Researcher: The target is a STAS domain protein from Desulfuromonadia: MSGLTIERKHGGDSGERYVLGVGGDLTIPFAGEFRGALLEALDQAGSVEVDVSGVSAVDITGLQLLCSAHRAACTRQKGFFLTGRDNPVFAESVGLAGFERHVGCSRDVGKNCIWIGGDE
The starting nanobody, numbered sequentially along its chain, is: QVQLQESGGGLVQAGGSLRLSCAVSGSISRNHLMDWYRQAPGKQRELVASLTDYGGTNYADSVKGRFTITRDNAKNTVYLQMNSLKPEDTAVYYCHAIDYGGFRRRGPVEYWGQGTQVTVSS

Predicted complex (target, then binder):
């Protein structure tokens, strides 16, 4: 089945982390649904994880939504983290779109850009 | 690798204060979350406070306004200042970190301290 899938889970010993398991098409036709899920997660928890291990296609709109959600989380003093970034489909798209960086972007106070690794 | 060591627990009267310390050894990535958890006898372990690398904080409702999480980067230490302590705050308090790592990491790595006992007498 093609399309976007979103699984909503809780992580941590007492369910304190909000986890979005994202699969399938993280692309422009599904951007509204994804944006809604991201905003819902940020409203419900102090820390949000987005697991992209199941993503089979992603475009620049999907990547920009993740970046925008990360900035929104930082403004609201919430945690926002990606897991499953080693997914080859996802990693290739980040690289092709030019989002992979070794330093934060100019608007990212404290160099917390979602596209750079803390240990790289 | 990262190791966490708590200190500062002990016995205190209700209404009193304690400051817990969590010394962080090793190198943790910028992409991480530092937490304090607690576990009272017969209860599930619960999140008390969280701190992001950029200084964002989050607190359990039961401790808001009384507890403050902070970091001293020069000492590589995270603190939990606990004021207006109540007997129900009695628990083992754990320092916890989730290191989400760099771009090529498969999954997060969690680290736990051994815990420090806080006992609040009436």
């Amino acid at each position: 089945m093609s399309g976007l899938t979103i699984e909503r889970k809780h992580g941590g010993d007492s369910g304190e982390r909000y986890v979005l398991g994202v699969g399938g098409d993280l692309t422009i036709p599904f951007a509204g649904e994804f944006r809604g899920a991201l905003l819902e997660a940020l409203d419900q928890a102090g820390s949000v994880e987005v697991d992209v291990s199941g993503v089979s296609a992603v475009d620049i709109t999907g990547l920009q939504l993740l970046c925008s959600a990360h900035r929104a989380a930082c403004t609201r003093q919430k945690g926002f983290f990606l897991t499953g970034r080693d997914n080859p489909v996802f990693a290739e798209s980040v690289g092709l779109a030019g989002f992979e960086r070794h330093v934060g972007c100019s608007r990212d106070v404290g160099k917390n850009c979602i596209w750079i690794g803390g240990d790289e | 690798q990262v190791q966490l060591q708590e200190s500062g627990g002990g016995l205190v009267q209700a209404g009193g204060s304690l400051r817990l310390s969590c010394a962080v050894s090793g190198s943790i990535s910028r992409n991480h979350l530092m937490d304090w958890y607690r576990q009272a006898p017969g209860k599930q372990r619960e999140l008390v406070a969280s701190l992001t690398d950029y200084g964002g904080t989050n607190y359990a409702d039961s401790v808001k306004g009384r507890f403050t999480i902070t970091r001293d980067n020069a000492k590589n230490t995270v603190y939990l200042q606990m004021n207006s302590l109540k007997p129900e705050d009695t628990a083992v308090y754990y320092c916890h970190a989730i290191d989400y790592g760099g771009f090529r990491r498969r999954g997060p790595v969690e680290y736990w301290g051994q815990g420090t006992q806080v006992t609040v007498s009436s």

Modeller: All structures and effects here come from computational predictions of the interface, not from measurements.

Researcher: What does G56→R do in the binder's CDR2?

Modeller: It is predicted to be strongly deleterious. The glycine only grazes target Q77, and with arginine no reliable pose emerges. A long, charged side chain may not fit there.

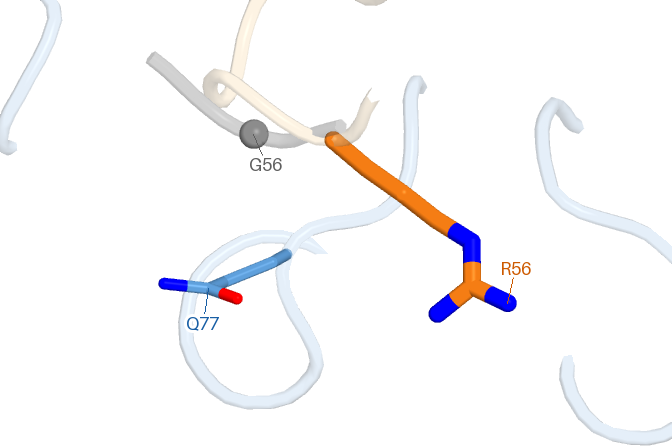
G56→R near target Q77, with the old side chain gray, the new one orange and target residues blue. These views use one predicted model apiece and draw its polar contacts as dashes; the discussion ignores those that don't recur across predictions.

Researcher: And Y100→R, in CDR3?

Modeller: That is computed to be highly unfavorable. The tyrosine hydrogen-bonds to target E49 and rests against E49, F81 and T83, while its backbone bonds to R85. Arginine could in principle pair with E49, but it yields no dependable pose, suggesting that the ring matters.

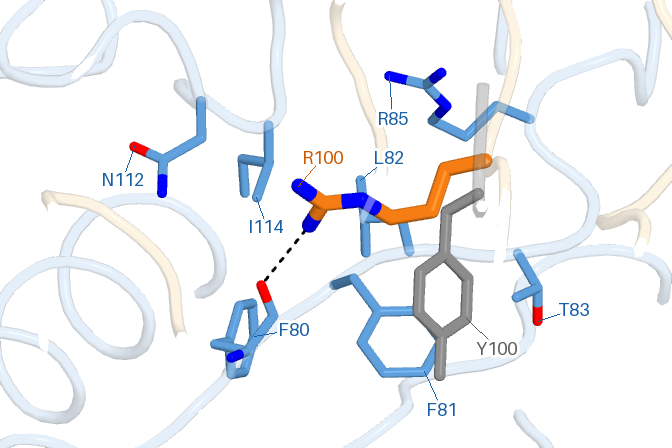
Y100→R with target F81, T83 and R85.

Researcher: What about L33→Y, in CDR1?

Modeller: The predicted effect is strongly deleterious. Leucine makes a hydrophobic contact with target F81, whereas the tyrosine variant cannot be placed with confidence. The larger ring may crowd this spot.

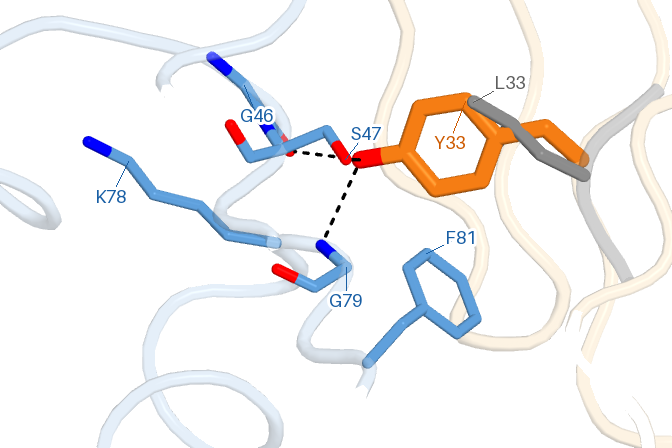
L33→Y beside target F81 and G79.

Researcher: How does R30→K/Y54→L/N58→K/R104→L fare?

Modeller: It is computed to be unfavorable. L54 keeps tyrosine's contacts with target C74 and N112 but loses its hydrogen bond to the K78 backbone. K30 gains bonds to the target backbone at G110 and K111, while K58 and L104 contribute little. Binder D35 also comes near target E16, a possible repulsion, but no single cause is isolated.

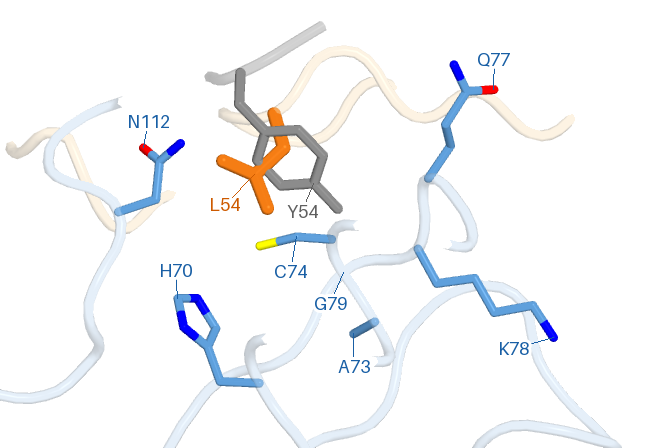
Y54→L among target C74, K78 and N112.

Researcher: What happens with S29→L/Y54→H/G102→A/R105→K?

Modeller: The set is predicted to be severely deleterious, with no trustworthy pose. It alters Y54, which touches target C74, K78 and N112, and G102, whose backbone bonds to target R85. S29 and R105 have little or no contact beforehand. Which mutation is responsible remains unclear.

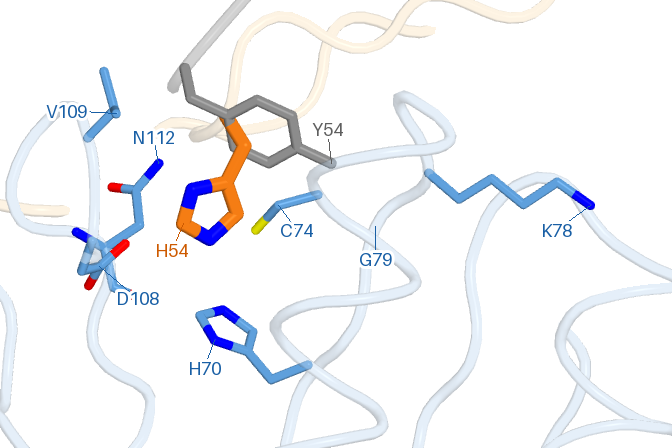
Y54→H, overlaid on the baseline pose, near target C74, K78 and N112.

Researcher: And Y54→V alone?

Modeller: It is predicted to be beneficial and becomes the baseline. Valine gives up the bond to target K78 and the N112 contact, sitting against C74 and Q77 instead. Binder R30 now bonds to the target's K111 backbone and binder T52 reaches K78, although L33 leaves F81. The compact side chain may let neighboring loops settle differently.

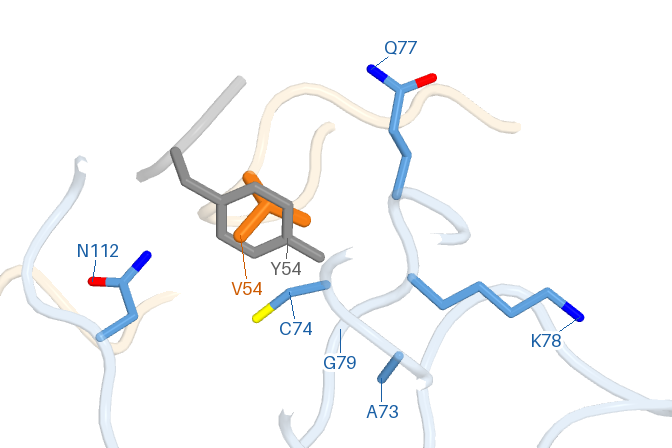
Y54→V with target C74, Q77 and K78.

Researcher: What does S29→A/N31→P/T52→I/Y100→A give?

Modeller: The result is computed to be very unfavorable, and the pose is uncertain. In the baseline, S29 touches target G118, N31 touches F81, and T52 touches K78 and G79. Losing the Y100 ring is a plausible cause, given the arginine result, but proline could also distort CDR1.

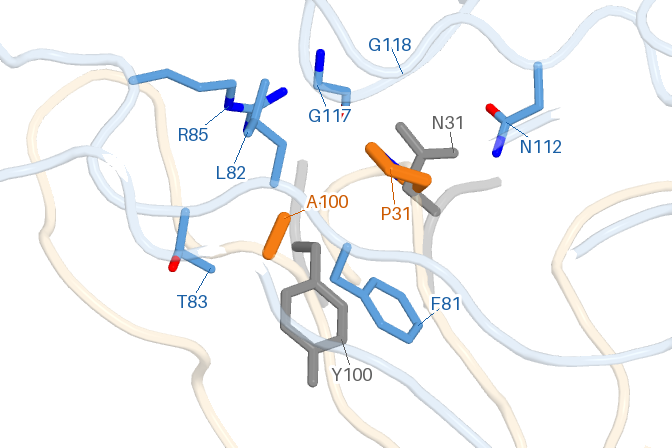
Y100→A and N31→P around target F81, T83 and R85.

Researcher: How about L33→I/F103→G?

Modeller: This pair is computed to be favorable and is carried forward. I33 keeps leucine's contact with target R17 and restores the one with F81. G103 gives up phenylalanine's packing against target R85, A91, V94 and E100, but binder residues 103 to 105 now form backbone-to-backbone hydrogen bonds with target G84, R85 and D86. Y100 loses its bond to R85. Glycine's flexibility may permit this pairing, though the two mutations are not separated.

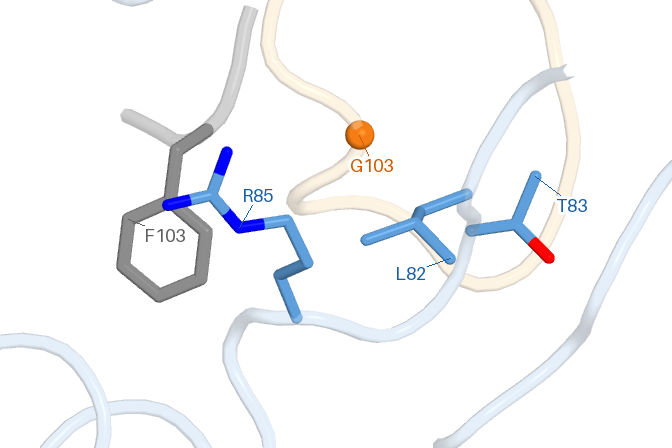
F103→G near target T83 and R85, with the earlier binder overlaid on the new pose.

Researcher: What is the effect of N31→W/T52→S/G101→L/G107→S?

Modeller: It is predicted to be strongly deleterious, and no convincing pose remains. N31 normally lies against target F81 and T52 against G79, while the glycines make little or no contact. Tryptophan might crowd F81, or replacing the glycines might restrict CDR3.

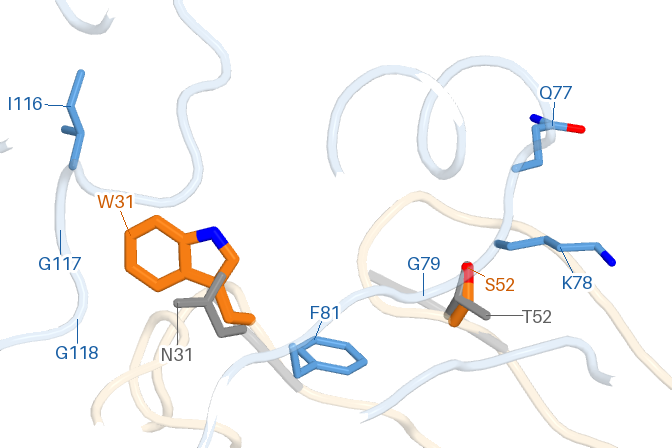
T52→S and N31→W, overlaid on the baseline pose, near target G79 and F81.

Researcher: And G103→Q/R104→K?

Modeller: Together they are computed to be unfavorable. Q103 has no lasting contact, and K104 only brushes target D86. The backbone bonds from binder residues 103 to 106 to the target's T83–D86 stretch disappear, and regaining Y100's bond to R85 apparently does not compensate.

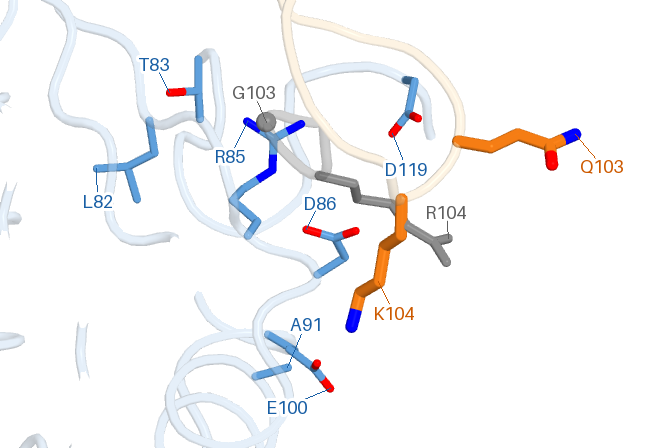
R104→K and G103→Q with target T83, R85 and D86.

Researcher: What about G103→Y/R106→K?

Modeller: That step is predicted to be highly deleterious. Y103 bonds to target R85 and E100 and also touches G117 and G118, but binder R104 and R105 lose their backbone pairing. K106 meets target D86 instead of S53 and T83. The pairing seems worth more than an aromatic contact here.

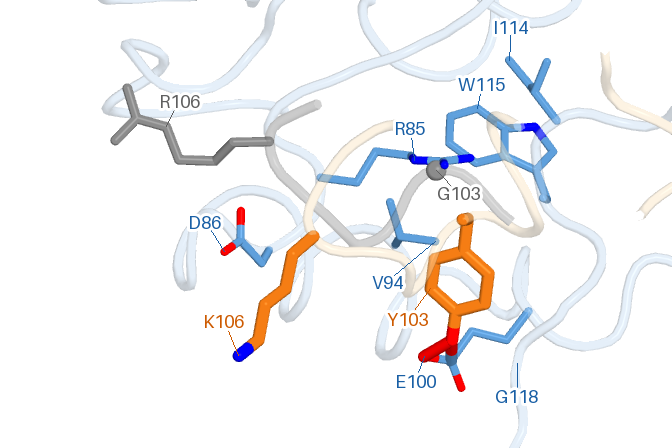
G103→Y and R106→K near target R85, D86 and E100, with the earlier binder overlaid on the new pose.

Researcher: How does T52→N/N58→T/G102→K/R106→K compare?

Modeller: It is predicted to be beneficial, making it the new baseline. N52 retains the contact with target G79 and adds hydrogen bonds to the backbone of G46 and Q77, a role that suits an amide. K102 keeps the backbone bond to target R85 and reaches G117 and D119, where its positive charge may help. T58 is marginal. K106 loses the hydrogen bond to target S53 but still touches it and bonds to T83, so lysine seems tolerated. The gain belongs to the whole set.

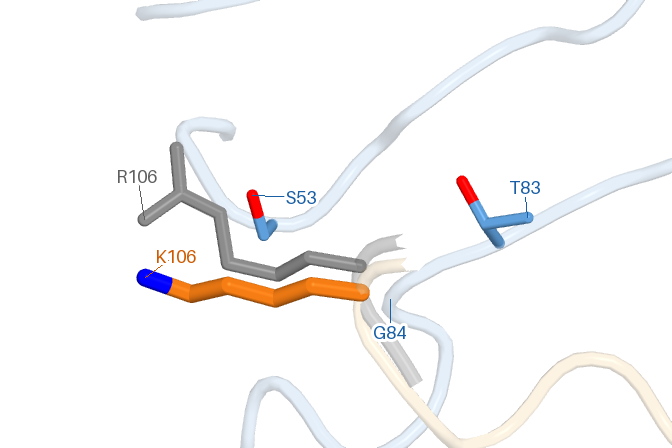
R106→K beside target S53, T83 and G84.

Researcher: What does G56→L/R104→H do?

Modeller: It is computed to be strongly unfavorable. The binder shifts: L56 meets target G46, H104 loses arginine's backbone bonds to target R85 and D86, and Y100 loses a bond to target R17. As with G56→R, bulk at 56 may be the trouble, but either mutation could contribute.

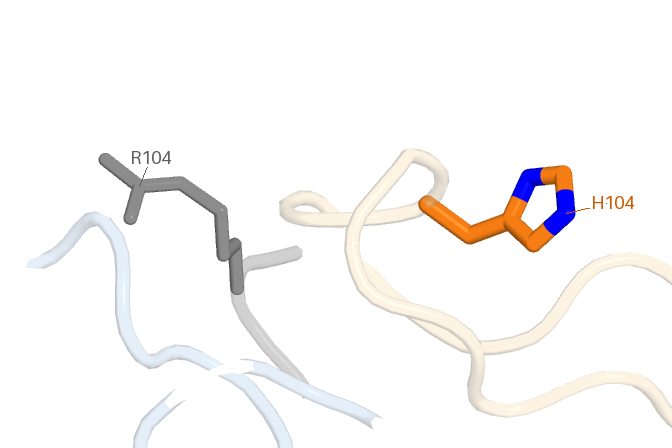
R104→H, with the earlier binder overlaid on the new pose and no target residue close enough to draw.

Researcher: And N52→D/K102→E?

Modeller: The pair is predicted to be severely deleterious, leaving no credible pose. Aspartate cannot donate hydrogen bonds to the target's G46 and Q77 backbone as asparagine can, and glutamate would put negative charge near target D119. Either could explain it.

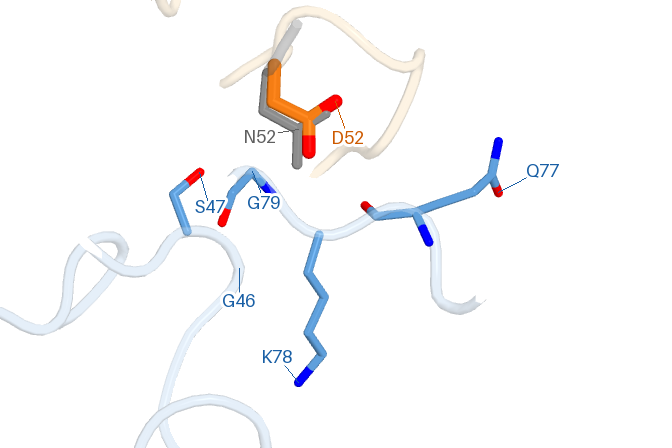
N52→D, overlaid on the baseline pose, near target G46, Q77 and G79.

Researcher: What about R30→S/I33→H/N52→Y/R104→L?

Modeller: This is computed to be unfavorable. Y52 lies against target G46, S47 and G79 without asparagine's hydrogen bonds. H33 keeps target F81 but loses R17, L104 touches target D86 without backbone pairing, and S30 loses a faint contact. Packing seems a poor substitute for the lost bonds.

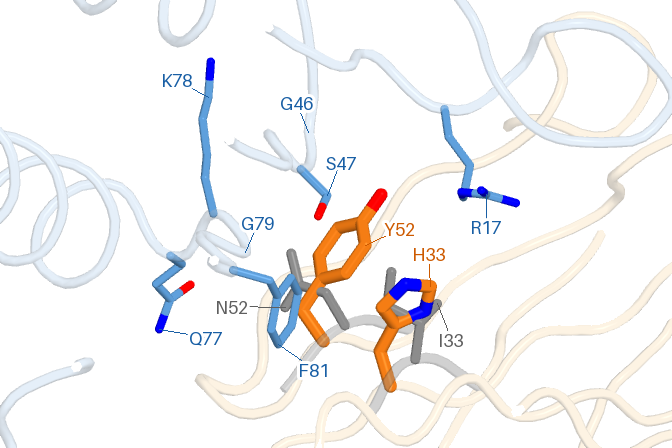
N52→Y and I33→H with target R17, G46, Q77 and F81.

Researcher: Which design comes out best overall?

Modeller: The one carrying L33→I/T52→N/Y54→V/N58→T/G102→K/F103→G/R106→K. It is predicted to be far better than the start, with a confidently modelled interface: QVQLQESGGGLVQAGGSLRLSCAVSGSISRNHIMDWYRQAPGKQRELVASLNDVGGTTYADSVKGRFTITRDNAKNTVYLQMNSLKPEDTAVYYCHAIDYGKGRRKGPVEYWGQGTQVTVSS

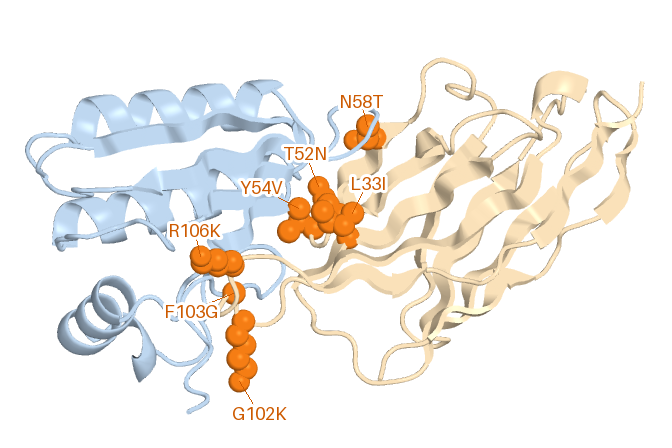
The final complex, with the target pale blue, the binder pale orange and side chains that differ from the start as orange spheres.

Researcher: So what does this target want from a binder?

Modeller: The predictions favor tyrosine at binder position 100, against target R17, E49, F81 and T83, with an aliphatic residue at 33 beside it. They favor CDR3 backbone bonds along target T83–D86, with glycine at 103, arginine at 104 and lysine at 102 near target D119. In CDR2, they favor a hydrogen-bond donor such as asparagine at 52 and a compact valine at 54. Framework Y37 and L47 meet target E16.

They disfavor bulk at 56, rings at 33, large side chains at 103, replacing Y100, and acidic residues at 52 and 102. The evidence is firmest for positions 33, 54, 56 and 100, where single mutations isolate an effect. The rest is inferred from combinations.